A tyrosine on a strand, neighbouring a short helix and several acidic residues, is the landmark of this site on signal peptidase I from Mycobacteriaceae. The structures and binding effects described here were all computed, and none was measured at the bench.

Target sequence: MSYDIEFWRTEPAEGLNDPNIYRPFKTSSTLSQKVVDFMEEPDVLALAEGYEISDATTGIQLRYTRDAVVIHISYGHKDDPDSVIQTAYAIAKIVEHETGLTGYDPQIEERTGATQRAVEAYRYGIEMTQQVATNS

Starting sequence of the 94-residue helical minibinder: SSRELREVVEVLRNLFLENPGRELDDLTEGIVFVGLYQIVKILDEAGMSKEEIIEETMNRLSDVVKTEEAKEKRVATLEYITDTYRAKKRRRAQ

In silico complex, binder last:
């Protein structure tokens, strides 16, 4: 279970008869370098169809594949929730600038950037994860 | 330091992509960077100096760096090197 940030195309998909409806979204050759440069302690994994870049300090992981870009944030927080969300949203901004995708936070049902609301939702997820572990 | 590792990776990336990566799609170039970073980090943790890491990595990648024949060969070569040095690091730790 994780706090997730999604990235969407900024333009609507064309109709069902368009043979390009499943075309990969734009990619960036510099995205991985910029994310690694931003993270304090990046740990990386190359995959056949993409890559993962993780920051052990914050529990933030970026996964980039031909079909999707997603940020996952662990609820096993090691830093202040405020700092974790600020960092994740800063990484999301890098993704937006490099790819032209729009960052979306489904936990608060908004585009990325509503930091205070996201921090409260993240804290709630931490509490719920702890409550489930205690009740099991 | 992570800054020193990124500097080493940038040197290797420039040498690895000296013939412009304009033939590689952007995702594949990203995978190459991540793979190089992974290798450099493993070699650094094994105690290699910056100069040793550059020399060793370039020696292992010489065919891939000098050819244009296959993007997939470059990725597979990086994975093979990574696995080899992870095994070596485990043996040293024993």
């Amino acid at each position: 279970m994780s706090y997730d940030i999604e990235f969407w195309r900024t333009e609507p998909a064309e109709g069902l008869n368009d043979p390009n409806i499943y075309r990969p979204f734009k990619t960036s050759s510099t995205l991985s370098q910029k994310v690694v440069d931003f993270m304090e302690e990046p740990d990386v994994l190359a995959l056949a169809e993409g890559y993962e870049i993780s920051d052990a300090t914050t529990g933030i992981q970026l996964r980039y594949t031909r079909d999707a870009v997603v940020i996952h944030i662990s609820y096993g927080h090691k830093d202040d929730p405020d700092s974790v969300i600020q960092t994740a949203y800063a990484i999301a901004k890098i993704v937006e600038h490099e790819t032209g995708l729009t960052g979306y936070d489904p936990q608060i049902e908004e585009r990325t950037g509503a930091t205070q609301r996201a921090v409260e939702a993240y804290r709630y997820g931490i509490e719920m994860t702890q409550q489930v572990a205690t009740n099991s | 330091s992570s800054r020193e590792l990124r500097e080493v990776v940038e040197v290797l990336r420039n040498l690895f992509l000296e013939n412009p990566g304009r033939e590689l799609d952007d995702l594949t170039e990203g995978i190459v960077f991540v793979g190089l970073y992974q290798i450099v980090k493993i070699l650094d943790e094994a105690g290699m100096s910056k100069e040793e890491i550059i020399e060793e990595t370039m020696n292992r990648l010489s065919d891939v760096v000098k050819t244009e024949e296959a993007k997939e060969k470059r990725v597979a070569t990086l994975e093979y090197i990574t696995d080899t040095y992870r095994a070596k690091k485990r043996r040293r730790a024993q």

The starting design had no reliable placement on the target. Each variant was built on the working design, the best so far, and compared with it.

The first variant changed F to L at position 33, in the binder's second helix, and was inferior by the score. Neither version docked convincingly, so contacts could not explain the difference.

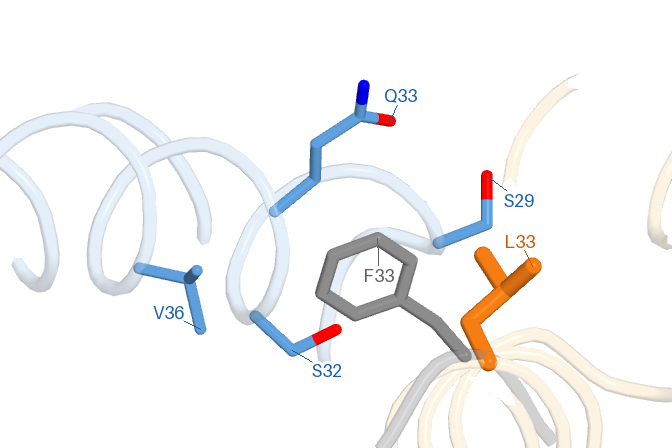
F to L at position 33 near target S29, S32, Q33 and V36, with the old side chain gray, the new one orange and target residues blue. Throughout, dashed lines are the polar contacts of just the one model drawn; the text follows the consensus of the predictions, so the two can differ.

Next came L to F at position 27, G to N at position 30 and T to S at position 67, and predicted affinity rose sharply. A defined complex appeared. Binder F27 lay against target T27, Y64, T65 and R66. Binder N30 hydrogen-bonded to the backbone of target S28, L31 and S32 and to the S32 side chain, and leaned on the landmark tyrosine, Y51. The binder's loop residue S67 made no lasting contact. All three mutations entered the working design, their individual shares unresolved.

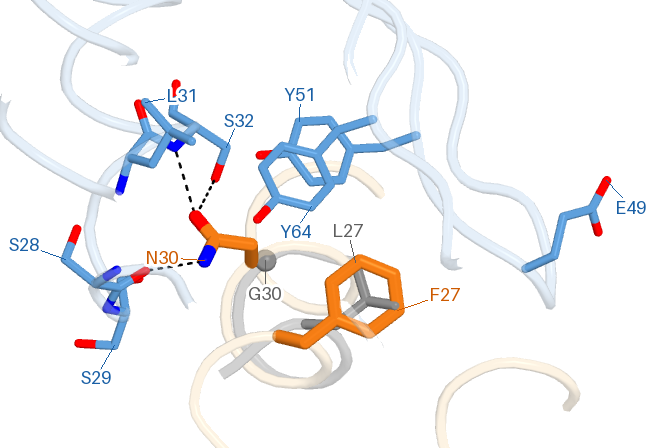
L to F at position 27 and G to N at position 30, with target S28, L31, S32, Y51 and Y64.

With F to L at position 27, N to G at position 30 and V to I at position 32, the modelled interface deteriorated badly. Binder L27 reached target Y51, Y64 and R66 but not T27 or T65, glycine gave up the asparagine's hydrogen bonds, and position 32 stayed uninvolved. Binder K41 also lost its salt bridge to target D43. Undoing positions 27 and 30 together probably cost the most.

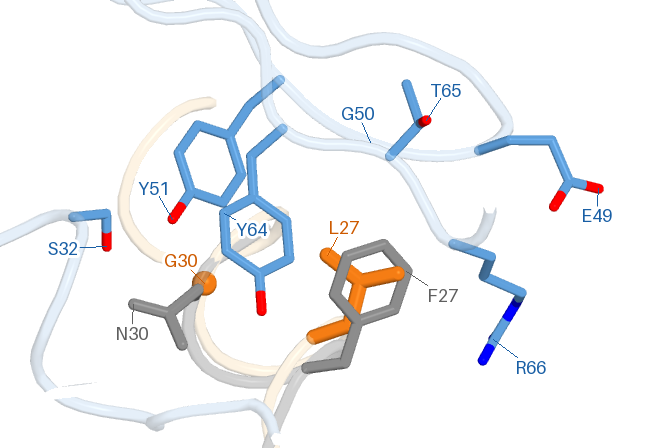
F to L at position 27 and N to G at position 30, with target S32, Y51, Y64 and R66.

N to H at position 30 gave much lower predicted affinity. No dependable binding mode remained, perhaps because a rigid ring could not fit where the amide had met the start of the target helix.

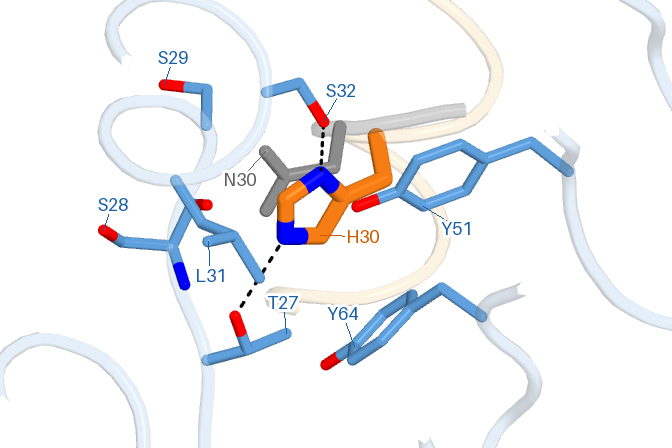
N to H at position 30 beside target S28, L31, S32 and Y51.

After F to D at position 33, the binder was predicted to bind far more tightly. The phenylalanine had rested on target S32, Q33 and V36, whereas aspartate only grazed S29, S32 and Q33. Binder Y37 gained a hydrogen bond to the target P42 backbone, and binder Y80 now met target Q33 and hydrogen-bonded to D37, although binder R6 lost its salt bridge to that aspartate. A short polar residue may have let the helices settle better than either phenylalanine or leucine did. The mutation was kept.

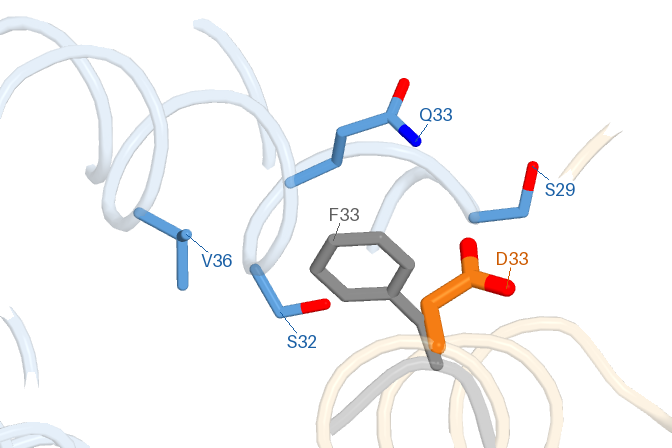
F to D at position 33 with target S29, S32, Q33 and V36.

Predicted affinity fell steeply with Y to E at position 37. The tyrosine had covered target V36, P42 and V44 and bonded to the P42 backbone, while glutamate merely brushed Q33 and V36. Binder D26 and E29 also left target S29. A carboxylate was presumably a poor cover for this nonpolar patch.

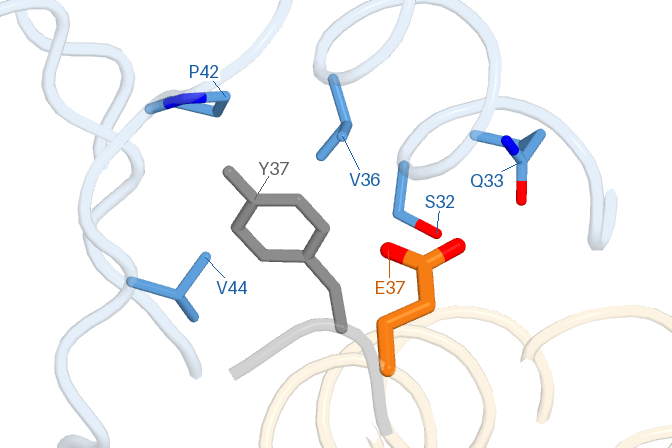
Y to E at position 37 with target Q33, V36, P42 and V44.

A variant with I to L at position 81, K to S at position 88 and R to P at position 92, all in the fourth helix, was far inferior by the score. It could not be placed reliably. Binder I81 had been marginal, but K88 had hydrogen-bonded to the backbone of target V36, D37 and M39, and R92 to that of E40. Serine lacks that reach and proline can disrupt a helix, so either could have contributed.

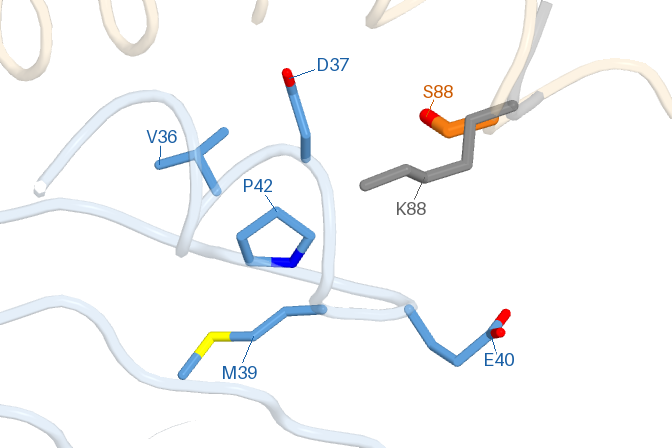
K to S at position 88, with the variant laid onto the earlier design's pose, near target V36, D37, M39 and E40.

V to D at position 34 lowered predicted affinity greatly. Valine had sat against target V44 and Y51, and with aspartate the complex became uncertain. Burying a charge between those side chains was probably too costly.

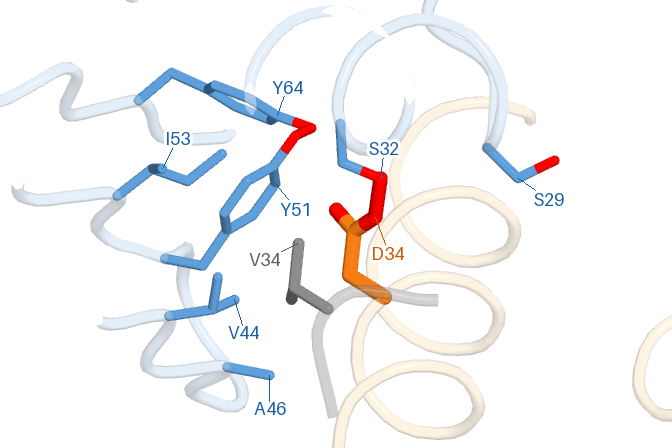
V to D at position 34 among target V44, A46, Y51 and I53.

N to G at position 30, this time alone, left predicted affinity essentially unchanged. Glycine lost the asparagine's hydrogen bonds and only skimmed target S29, S32 and Y51. Binder F27 picked up target T27 and G50, while binder Y37 lost its bond to target P42. The asparagine's bonds thus seemed dispensable in this background, which cast suspicion on the earlier loss of F27 without proving it. The working design retained N30.

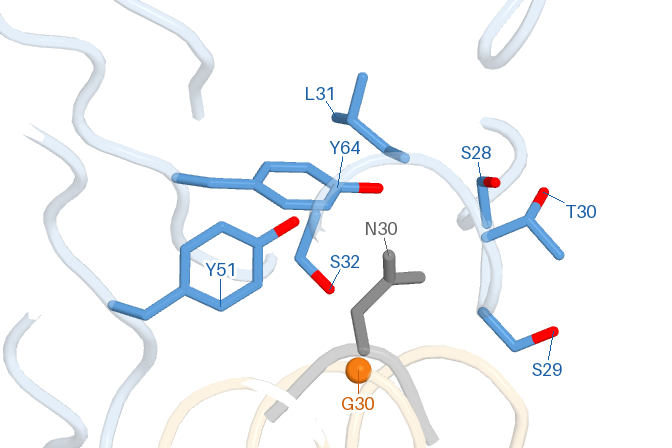
N to G at position 30 with target S29, S32, Y51 and Y64.

Combining I to Y at position 31, Q to R at position 38 and T to A at position 84 gave a variant predicted to bind much more weakly. Binder Y31 kept the contact with target G50, adding a hydrogen bond to its backbone and contact with Y51. Binder R38, however, hardly reached target V44, which glutamine had both pressed against and hydrogen-bonded. Position 84 stayed at the fringe of target D37. Either crowding at position 31 or the loss at position 38 could explain the drop.

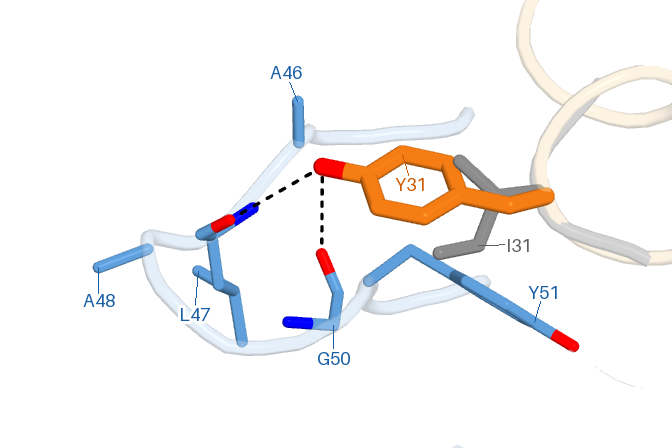
I to Y at position 31 with target A46, L47, G50 and Y51.

With N to Y at position 30, predicted affinity was far lower. The asparagine's network around target S28 to S32 gave way to no credible complex. Since glycine had been tolerated and histidine had not, ring bulk looked the likelier cause.

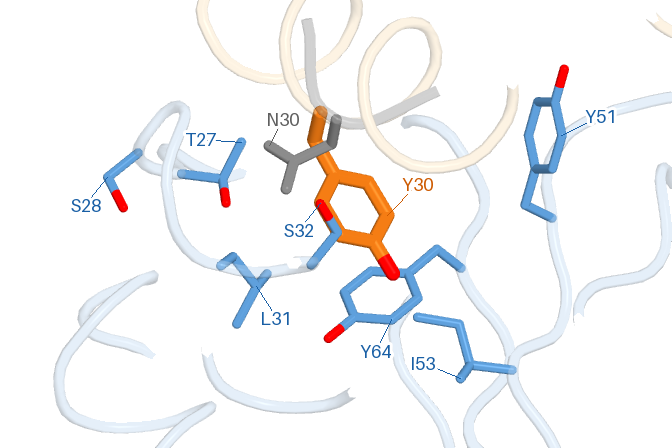
N to Y at position 30 near target S28, L31, S32 and Y51.

N to Y at position 30, together with Y to R at position 37 and R to H at position 92, was also markedly inferior by the score. The residues replaced had held target S32, P42 and E40 respectively, and docking became unreliable. Binder Y30 alone had done as much, so little could be learned about the other two mutations.

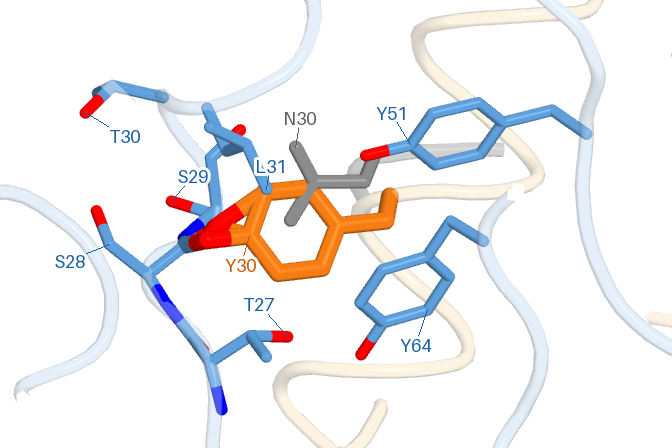
N to Y at position 30 with target S28, S29, L31, Y51 and Y64.

The modelled interface deteriorated severely with V to W at position 34. No trustworthy placement was found. Tryptophan is hydrophobic, but was probably too large for valine's space between target V44 and Y51.

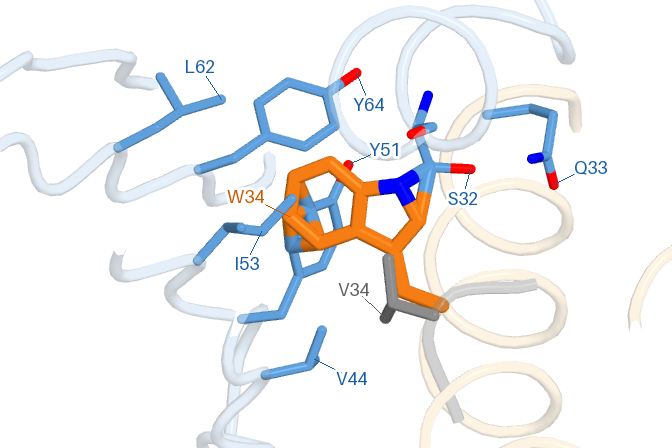
V to W at position 34 among target V44, Y51, I53 and Y64.

For V to H at position 34, predicted affinity again fell a long way. Histidine kept the contacts with target V44 and Y51 and added a hydrogen bond to S32, but binder N30 lost hydrogen bonds to that same serine. Along with aspartate and tryptophan, this suggested that the position needed to be both small and nonpolar.

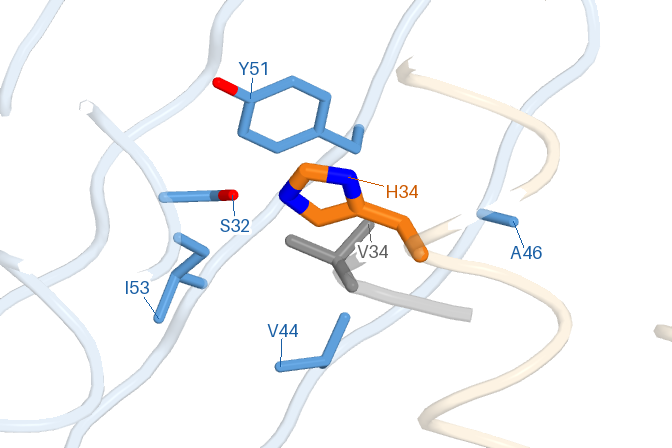
V to H at position 34 with target S32, V44 and Y51.

E to D at position 55, in the third helix, was superior by the score. Neither residue had lasting contact with the target. Binder F27 gained target G50 and binder Y37 lost its bond to target P42, shifts that did not readily explain the gain. The mutation was carried forward.

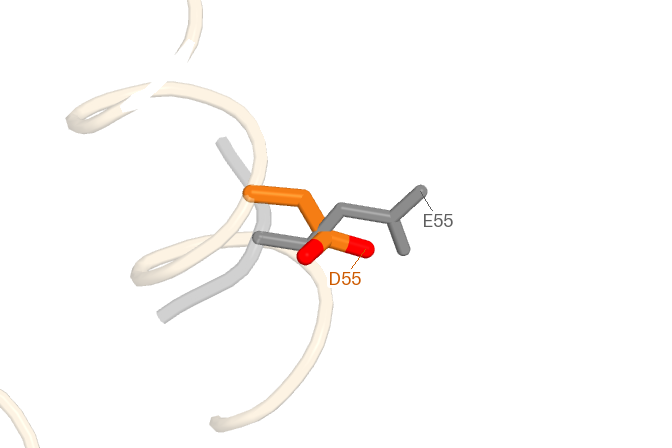
E to D at position 55, with no target residue close enough to be drawn.

N to M at position 30 was predicted to bind more weakly. Methionine lay against target T27, S29, L31, Y51 and Y64 without the asparagine's hydrogen bonds, and binder V34, Y37 and Y80 lost packing against target L45, P42 and D37 respectively. A flexible chain may have been accommodated more easily than a ring while still nudging the binder away.

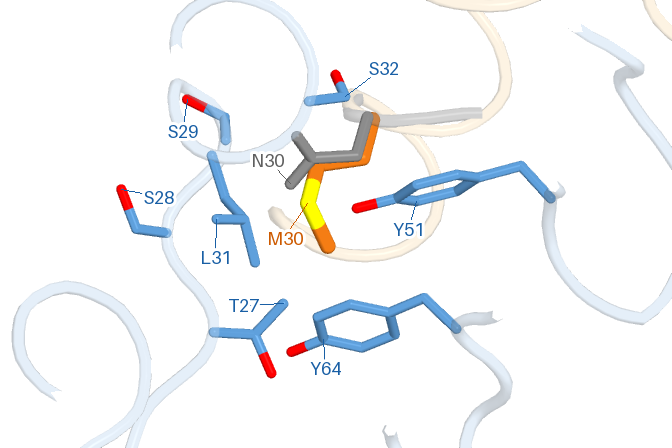
N to M at position 30 with target T27, S29, L31, Y51 and Y64.

Together, F to K at position 27, N to G at position 30 and E to L at position 56 made predicted affinity much lower. The binding mode was no longer well defined. Binder E56 had held no steady contact and G30 had been tolerated earlier, so suspicion fell on replacing the ring that spanned target E49, G50 and Y64 to R66, particularly with a positive charge near that arginine.

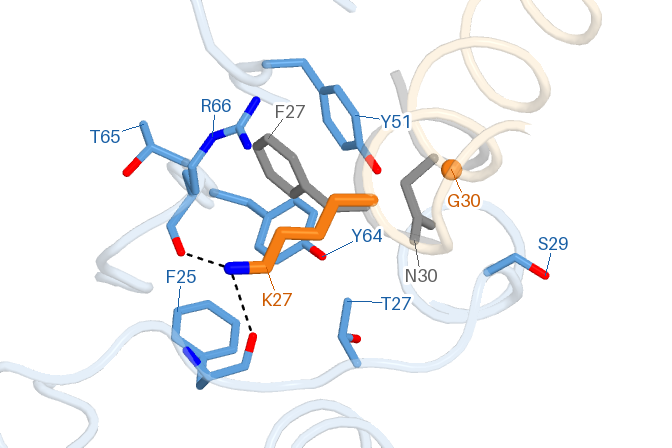
F to K at position 27 and N to G at position 30, with target Y51, Y64, T65 and R66.

E to F at position 29 scored about level with the working design. Both side chains touched only target S29, so the ring apparently found no extra surface, and binder N30 lost its backbone hydrogen bond to target S32. The glutamate stayed.

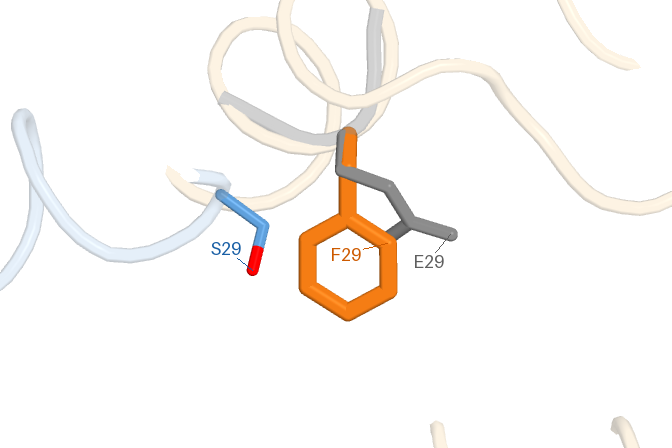
E to F at position 29 beside target S29.

The best design overall carried F27, N30, D33, D55 and S67 as its mutations. It was far superior to the start by the score, with a confidently modelled interface.

Final sequence: SSRELREVVEVLRNLFLENPGRELDDFTENIVDVGLYQIVKILDEAGMSKEEIIDETMNRLSDVVKSEEAKEKRVATLEYITDTYRAKKRRRAQ

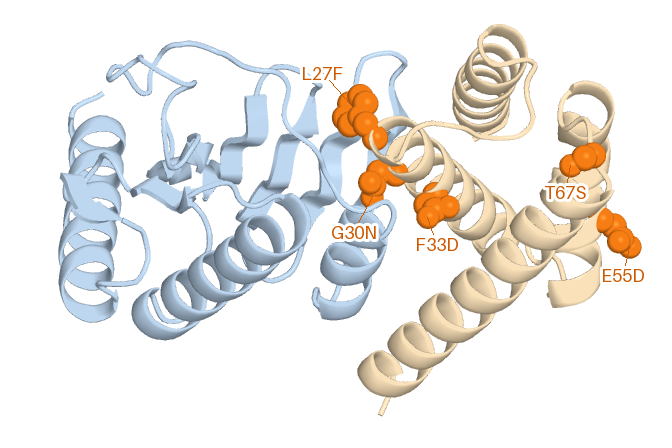
The whole final complex, with the target pale blue, the binder pale orange and side chains that differ from the start as orange spheres.

For this target, the predictions favored an interface carried mainly by the binder's second helix. They called for a small nonpolar V34 against target V44, L45, A46, Y51 and I53, and an aromatic Y37 over target V36, P42 and V44. Binder F27 against target Y64 to R66 also looked important, though it was never changed alone. Position 30 suited asparagine, with glycine about equal, and position 33 did best with a short polar aspartate. Binder D55 helped for reasons the contacts left open.

Polar contacts completed the model, although none was tested singly. Binder D25 and T28 met target R66, binder Q38 the target A46 backbone, and binder K41 target D43. From the fourth helix, Y80 bonded to target D37, while the long basic K88 and R92 reached the target backbone between V36 and E40.

The predictions argued against rings or methionine at binder position 30, large hydrophobic residues at 33, bulk or polarity at 34, and glutamate at 37. Throughout, fitting the available space appeared to count for more than adding hydrogen bonds.